The binder, a nanobody, covered a largely hydrophobic, helical face of its target, a bacterial four-helix bundle protein, with charged and polar side chains around the edges. All structures and binding effects here were computed, and none was measured.

Target sequence: MIFPSDERYALSDQLKRSANAIIANIAESHGRYAYKDKVRVLYIARGEIVETRSHLAVAYGRDYIKQSTFTDLNRRYTMLTQSLNLYIKNLQSK

Starting nanobody: DVQLQESGGGLVQAGGSLRLSCAASGSDLSDSLAGWWRQAPGKEREFVARITLFGTTTLADSVKGRFTISIDSAENTLALQMNRLKPEDTAVYYCFAFNGGFYWGQGTQVTVSS

Modelled complex:
């Protein structure tokens, strides 16, 4: 995915930062001992999913990505949100 | 459930290359958050590389320009191509995936000799 303009570069960086933060926070939660600490870090990851989806919507609205690409990624992030929420619920039942 | 199996580790001279592979079963890696971490003796596990759902990759500063991460959707594998290896890259390398749960492989040893 290539964003050649200054505006496209800034949005691309924001998208990359928030998307990367999702997996970084999920991985960090694994290293936490207390289940409450795990959940707190996972909530941060959930917030980064929302930010990533917002950046994707802006990119789509500005025609930086095709409708087919946006639809597929939107589905994948919806599934990830559902997976993360189930994992959080499982941790909270302990 | 999801299982991850690393392979491709070994002994290599400095300046050499290795390609690590992580085979996944029970889950489609193209729908997963995936990455590689490593752990040197006496140190905490550290980030090496990750790939997002839309295919954007991020590398740790220490390996940027030398390592490449990719997913082969047809083979359902996560790969780490490691070039210009240095002795400080010596570690056990772990693949990581999140898809409905948090999963690590068992690790593969990479040893880089002078």
């Amino acid at each position: 995915m290539i964003f050649p303009s200054d505006e496209r570069y800034a949005l691309s960086d924001q998208l990359k930062r928030s998307a990367n933060a999702i997996i970084a926070n999920i991985a960090e939660s694994h290293g936490r001992y207390a289940y409450k600490d795990k959940v707190r870090v996972l909530y941060i990851a959930r917030g980064e999913i929302v930010e990533t989806r917002s950046h994707l919507a802006v990119a789509y609205g500005r025609d930086y990505i095709k409708q087919s690409t946006f639809t597929d990624l939107n589905r994948r992030y919806t599934m990830l949100t559902q997976s993360l929420n189930l994992y959080i619920k499982n941790l909270q039942s302990k | 459930d999801v299982q991850l199996q690393e392979s491709g580790g070994g002994l290599v001279q400095a300046g050499g290359s290795l390609r690590l592979s992580c085979a996944a079963s029970g889950s489609d890696l193209s729908d997963s958050l995936a990455g590689w971490w490593r752990q040197a003796p006496g140190k905490e596990r550290e980030f090496v590389a990750r790939i997002t759902l839309f295919g954007t990759t991020t590398l740790a500063d220490s390996v940027k320009g030398r390592f490449t991460i990719s997913i082969d959707s047809a083979e359902n594998t996560l790969a780490l191509q490691m070039n210009r290896l240095k002795p400080e890259d010596t570690a056990v390398y772990y693949c990581f995936a999140f898809n409905g749960g948090f999963y690590w492989g068992q690790g593969t040893q990479v040893t880089v000799s002078s």

Residues are numbered sequentially along each chain, not by an antibody scheme. The target's Ile23, Ile26, Ala27 and Leu80 formed the middle of the face, with Arg75 and Arg76 toward one end and His30 and Tyr87 toward the other. Each mutant was built on the incumbent, the best design up to then, and compared with it.

## Mutant 1: Phe98

The first mutation was phenylalanine 98 to tryptophan, in CDR3, where the old ring lay against the target's Ile26, Leu80, Leu84 and Tyr87. The variant was predicted to bind better and became the incumbent. Tryptophan kept those partners and added Ser83, although the binder's Gly100 lost its backbone hydrogen bond to that serine. The larger ring probably filled this hydrophobic patch more fully.

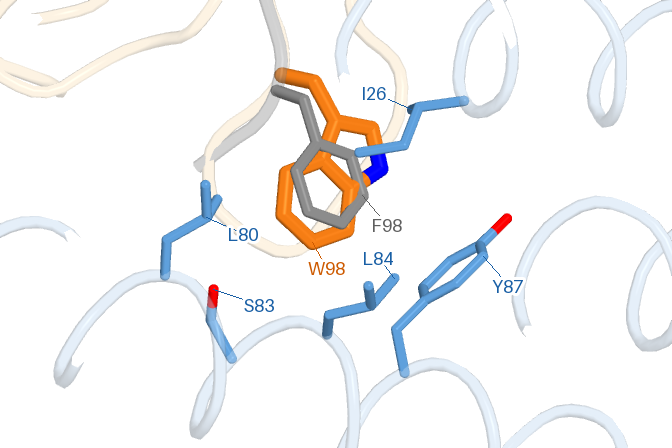
Phenylalanine 98 (gray) to tryptophan (orange), with the target's Ile26, Leu80, Ser83, Leu84 and Tyr87 in blue. Only one of the repeated predictions is pictured each time, with dashes for its possible hydrogen bonds; some don't hold up in repeat predictions, and the text doesn't count them.

## Mutant 2: Ser30 and Gly100

Serine 30 to glutamate came with glycine 100 to isoleucine. The serine's backbone had hydrogen-bonded to the target's Arg76, while the glycine grazed Ser83 and Tyr87. With both mutations, predicted affinity fell, and they were dropped. No reliable binding arrangement emerged, and neither could be blamed individually.

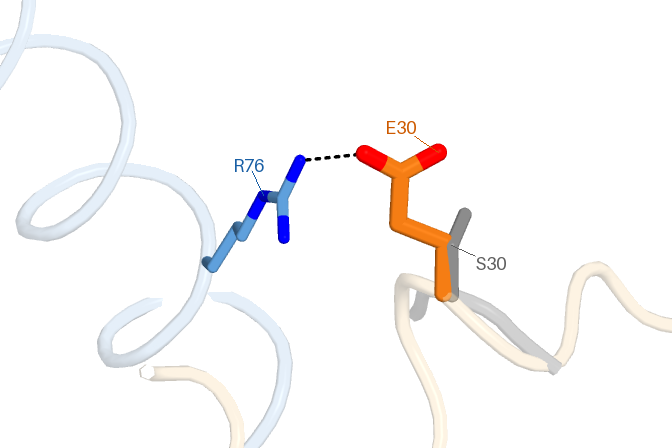
Serine 30 to glutamate, beside the target's Arg76.

## Mutant 3: Ser30

Serine 30 to aspartate changed only the CDR1 residue whose backbone bonded to the target's Arg76. When it was modeled, the complex was about as stable as before, so serine stayed. Aspartate kept the bond but formed no salt bridge, suggesting that the backbone did the work here.

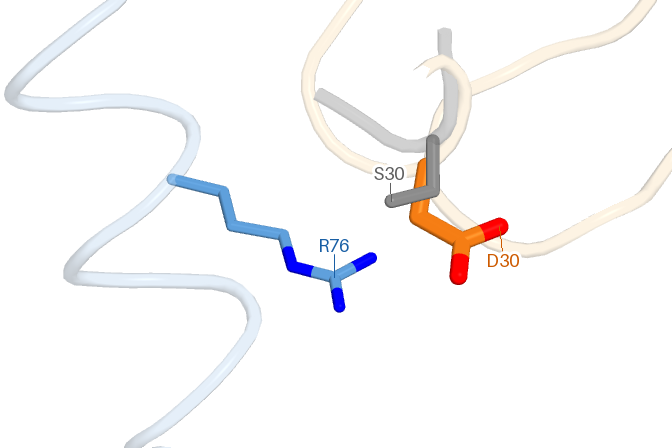
Serine 30 to aspartate, beside the target's Arg76.

## Mutant 4: Ala34 and Phe102

Alanine 34 to threonine was paired with phenylalanine 102 to histidine. The alanine had no consistent partner, and the phenylalanine rested on the target's Ile26, His30 and Tyr87. This binder was predicted to grip better, and both mutations were kept.

Histidine retained those contacts and added hydrogen bonds to Ser29, Tyr87 and the Ile26 backbone. The binder's Thr34 brushed the target's Ile23, which Phe96 now also contacted. A ring able to hydrogen-bond plausibly suited this partly polar edge, though the mutations' contributions were not separated.

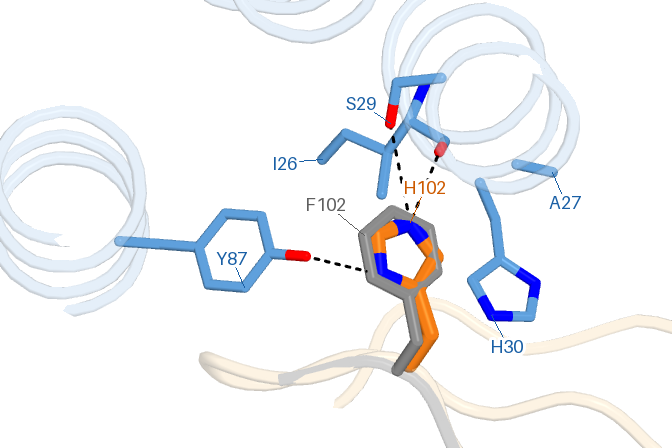
Phenylalanine 102 to histidine, among the target's Ile26, Ser29, His30 and Tyr87.

## Mutant 5: Ser32 and His102

Next came serine 32 to isoleucine and histidine 102 to tryptophan. The serine made no lasting contact, while the histidine hydrogen-bonded to the target's Ile26, Ser29 and Tyr87 and touched His30. The calculations suggested better binding, making this the incumbent.

Tryptophan covered Ile26, Ala27 and His30 and hydrogen-bonded to His30, as the binder's Trp104 stopped doing so. The binder's Leu53 gained contact with the target's Leu80. Ile32 had no regular partner, so the broader ring seemed the likelier cause, but an indirect effect of the isoleucine remained possible.

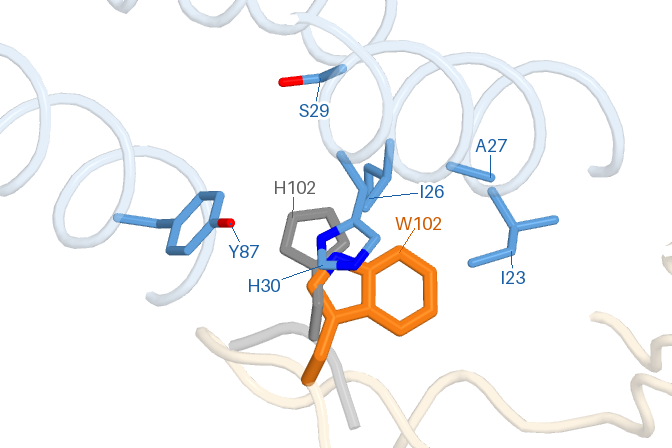
Histidine 102 to tryptophan, near the target's Ile23, Ile26, Ala27 and His30.

## Mutant 6: Thr58 and Trp102

The binder's Thr58 hydrogen-bonded to the target's Asn20, and Trp102 covered Ile26, Ala27 and His30. Threonine 58 to serine with tryptophan 102 to aspartate greatly worsened predicted binding and was discarded.

Serine still touched Asn20 but lost the hydrogen bond. Aspartate bonded to His30 and Tyr87 while giving up Ile26 and Ala27. Farther away, the binder's Asp31 lost its salt bridge to Arg75, and Leu53 left Leu80. Either mutation could have contributed.

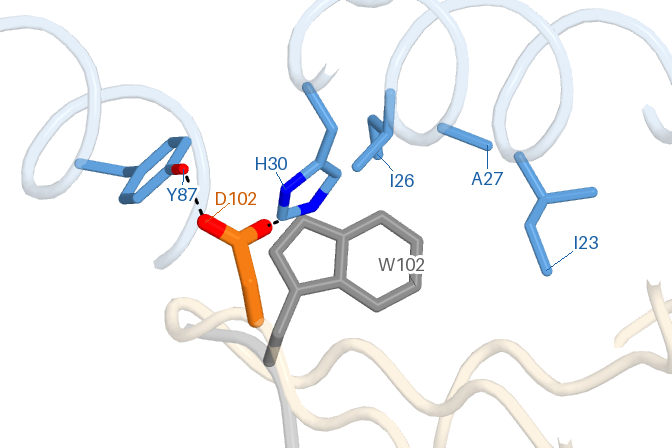
Tryptophan 102 to aspartate, near the target's Ile26, Ala27, His30 and Tyr87.

## Mutant 7: Trp102

Tryptophan 102 to asparagine replaced only the ring over the target's Ile26, Ala27 and His30. The variant was expected to bind worse, so tryptophan stayed. Like aspartate, asparagine hydrogen-bonded to His30 and Tyr87 but missed Ile26 and Ala27, and the same distant contacts with Arg75 and Leu80 disappeared. Hydrogen bonds apparently could not replace a ring's coverage of nonpolar surface.

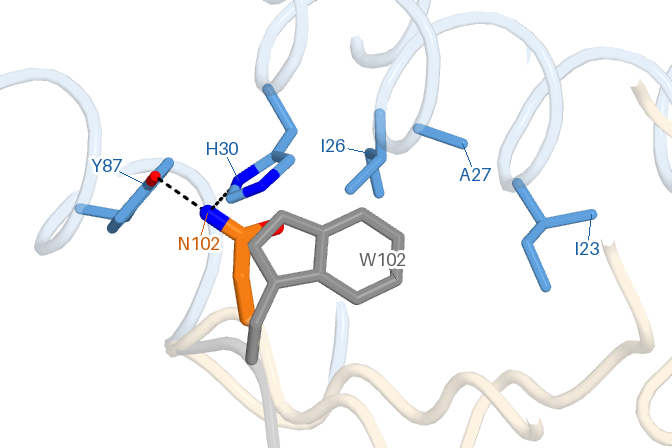
Tryptophan 102 to asparagine, near the target's Ile26, Ala27, His30 and Tyr87.

## Mutant 8: Arg50 and Leu53

Arginine 50 to serine and leucine 53 to glutamine both fell in CDR2. The arginine hydrogen-bonded to the target's Asn20 and lay across Ile23 and Ala24. The leucine nestled against Arg76, Tyr77 and Leu80, its backbone bonded to Arg76. Predicted affinity dropped sharply, and the pair was rejected. The binder could not be placed with confidence, perhaps because both mutations removed nonpolar contact.

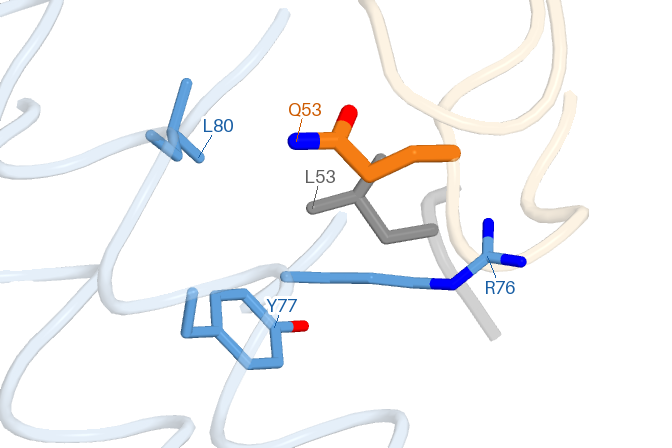
Leucine 53 to glutamine, beside the target's Arg76, Tyr77 and Leu80.

## Mutant 9: Thr56

Threonine 56 to alanine trimmed a CDR2 side chain that leaned on the target's Lys16. In the model, the complex was stabilized, and the mutation was carried forward. Alanine still touched Lys16, and the binder's Phe54 now reached it too, while Leu53 lost Leu80. The smaller residue may have let the loop settle closer to the lysine.

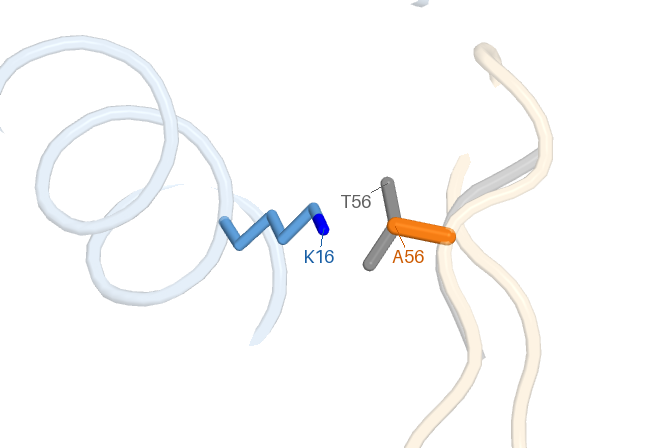
Threonine 56 to alanine, beside the target's Lys16.

## Mutant 10: Leu53

Leucine 53 to arginine altered the residue lying against the target's Arg76 and Tyr77. This binder was predicted to grip far worse and was set aside. No dependable complex was obtained, but a long, positive side chain would plausibly be unwelcome beside Arg75 and Arg76.

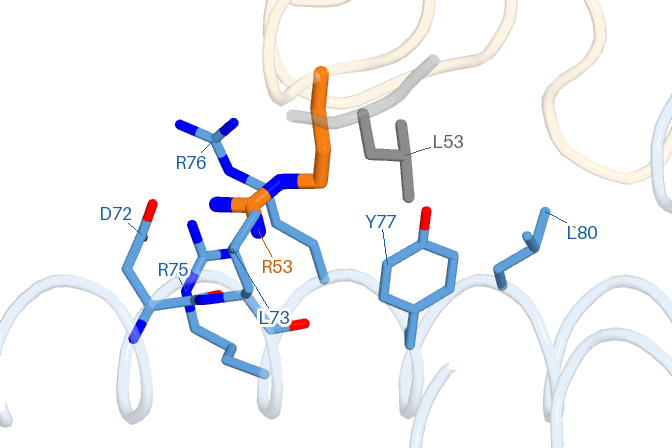
Leucine 53 to arginine, overlaid on the incumbent's pose near the target's Arg75, Arg76, Tyr77 and Leu80.

## Mutant 11: Gly100

Glycine 100 to aspartate added a side chain where CDR3 only skimmed the target's Ser83 and Tyr87. The calculations pointed to much poorer binding, so glycine stayed. As with the earlier mutant containing isoleucine here, the binder's placement was uncertain. The loop may have needed glycine's small size or backbone flexibility.

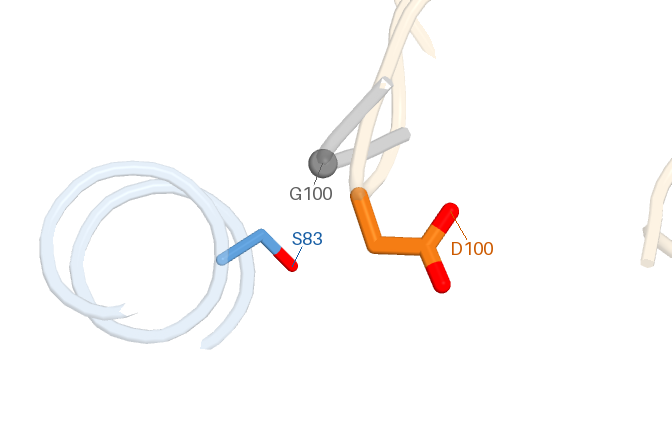
Glycine 100 to aspartate, overlaid on the incumbent's pose near the target's Ser83.

## Mutant 12: Leu53

Leucine 53 to asparagine put a polar group of similar size against the target's Arg76 and Tyr77. It greatly weakened predicted binding and was not kept. No convincing pose was found. Since asparagine is neutral and compact, charge or bulk alone could not explain this position, and leucine's hydrophobic surface probably mattered.

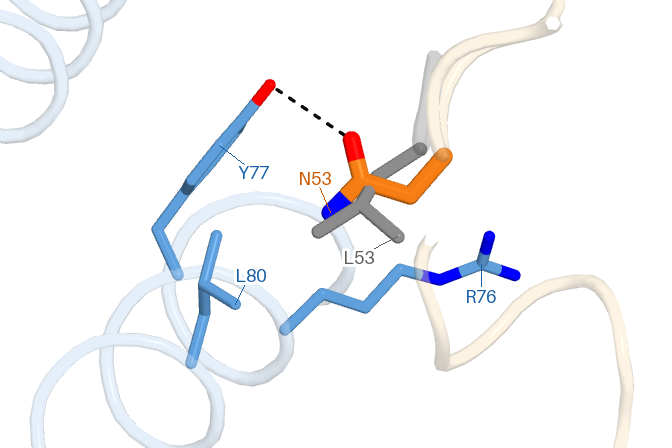
Leucine 53 to asparagine, beside the target's Arg76, Tyr77 and Leu80.

## Mutant 13: Leu53 and Phe54

Leucine 53 to tyrosine was combined with phenylalanine 54 to methionine. The leucine touched the target's Arg76 and Tyr77, and the phenylalanine sat among Met1, Leu15, Lys16, Ala19, Leu73 and Tyr77. The variant was expected to bind far worse and was dropped. Its orientation was unresolved. Tyrosine may have been too bulky, or methionine a poor substitute for the ring.

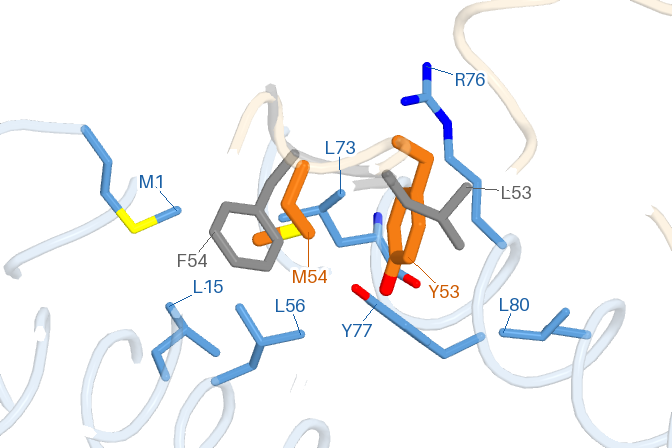
Leucine 53 to tyrosine and phenylalanine 54 to methionine, overlaid on the incumbent's pose near the target's Met1, Leu15, Leu73, Arg76 and Tyr77.

## Mutant 14: Asp31 and Gly101

Aspartate 31 to serine accompanied glycine 101 to proline. The aspartate formed salt bridges with the target's Arg75 and Arg76, while the glycine lightly touched Tyr87. Predicted affinity fell steeply, and the incumbent stood.

Serine only grazed Arg76, and proline remained marginal at Tyr87. The binder's Leu53 lost its backbone bond to Arg76, though Asn99 gained one to Ser83. Losing the charge pairing was a likely cause, but proline could also have strained CDR3.

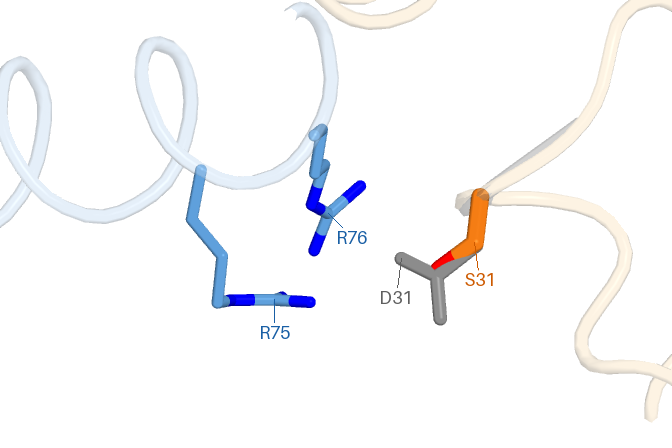
Aspartate 31 to serine, beside the target's Arg75 and Arg76.

## Mutant 15: Leu33

Leucine 33 to valine shortened a CDR1 side chain spanning the target's Ile23 and Leu80. The modeled complex was strongly destabilized, so leucine stayed. Valine reached Ile23 but not Leu80, and the binder's Phe96 and Trp102 lost Ile23, despite some new contacts elsewhere. Leucine's length was probably needed to bridge the two helices.

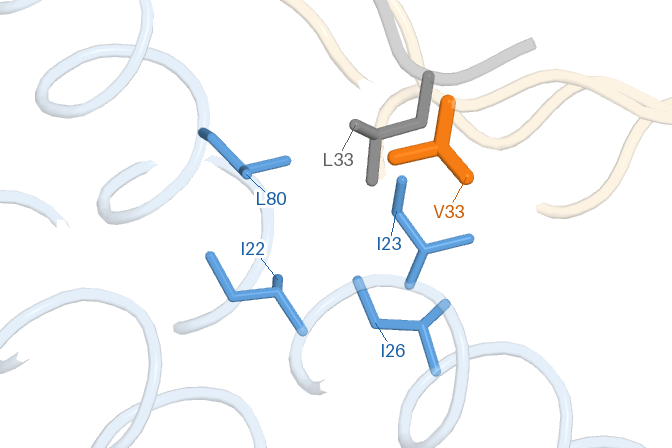
Leucine 33 to valine, among the target's Ile22, Ile23, Ile26 and Leu80.

## Mutant 16: Thr52

Threonine 52 to tyrosine enlarged a CDR2 residue resting on the target's Ala19. This binder was predicted to grip much worse and was rejected. It had no trustworthy docked position, possibly because the ring could not fit so close to the helix.

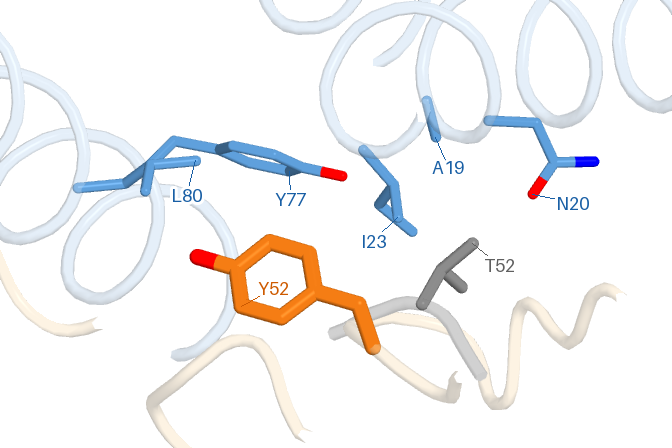
Threonine 52 to tyrosine, near the target's Ala19, Asn20 and Ile23.

## What the target wanted

The best design was mutant 9, carrying Ile32, Thr34, Ala56, Trp98 and Trp102. It was predicted to bind far better than the starting nanobody, with moderate confidence in the modeled interface.

Final sequence: DVQLQESGGGLVQAGGSLRLSCAASGSDLSDILTGWWRQAPGKEREFVARITLFGATTLADSVKGRFTISIDSAENTLALQMNRLKPEDTAVYYCFAWNGGWYWGQGTQVTVSS

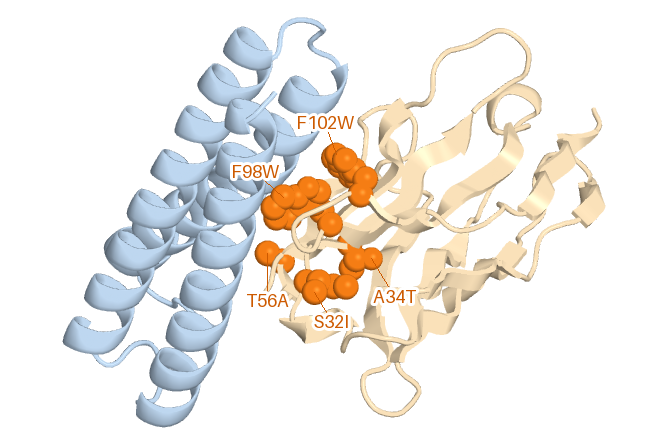
The final complex, with the target pale blue, the binder pale orange and the side chains that differ from the start as orange spheres.

The predictions favored large aromatic rings in CDR3: Trp98 over the target's Ile26, Leu80, Leu84 and Tyr87, and Trp102 over Ile23, Ile26, Ala27 and His30. They also favored leucine at binder position 33, bridging Ile23 and Leu80, and at 53, against Arg76 and Tyr77. Small residues suited binder positions 52, 56 and 100.

The binder's Asp31 paired with the target's Arg75 and Arg76, Arg50 and Thr58 hydrogen-bonded to Asn20, and Phe54 filled the patch around Leu15 and Leu73. These looked worth keeping, although each was only changed alongside another mutation.

The predictions argued against small polar side chains at binder position 102, polar or charged ones at 53, a shorter one at 33, a bulky ring at 52 and replacing glycine at 100.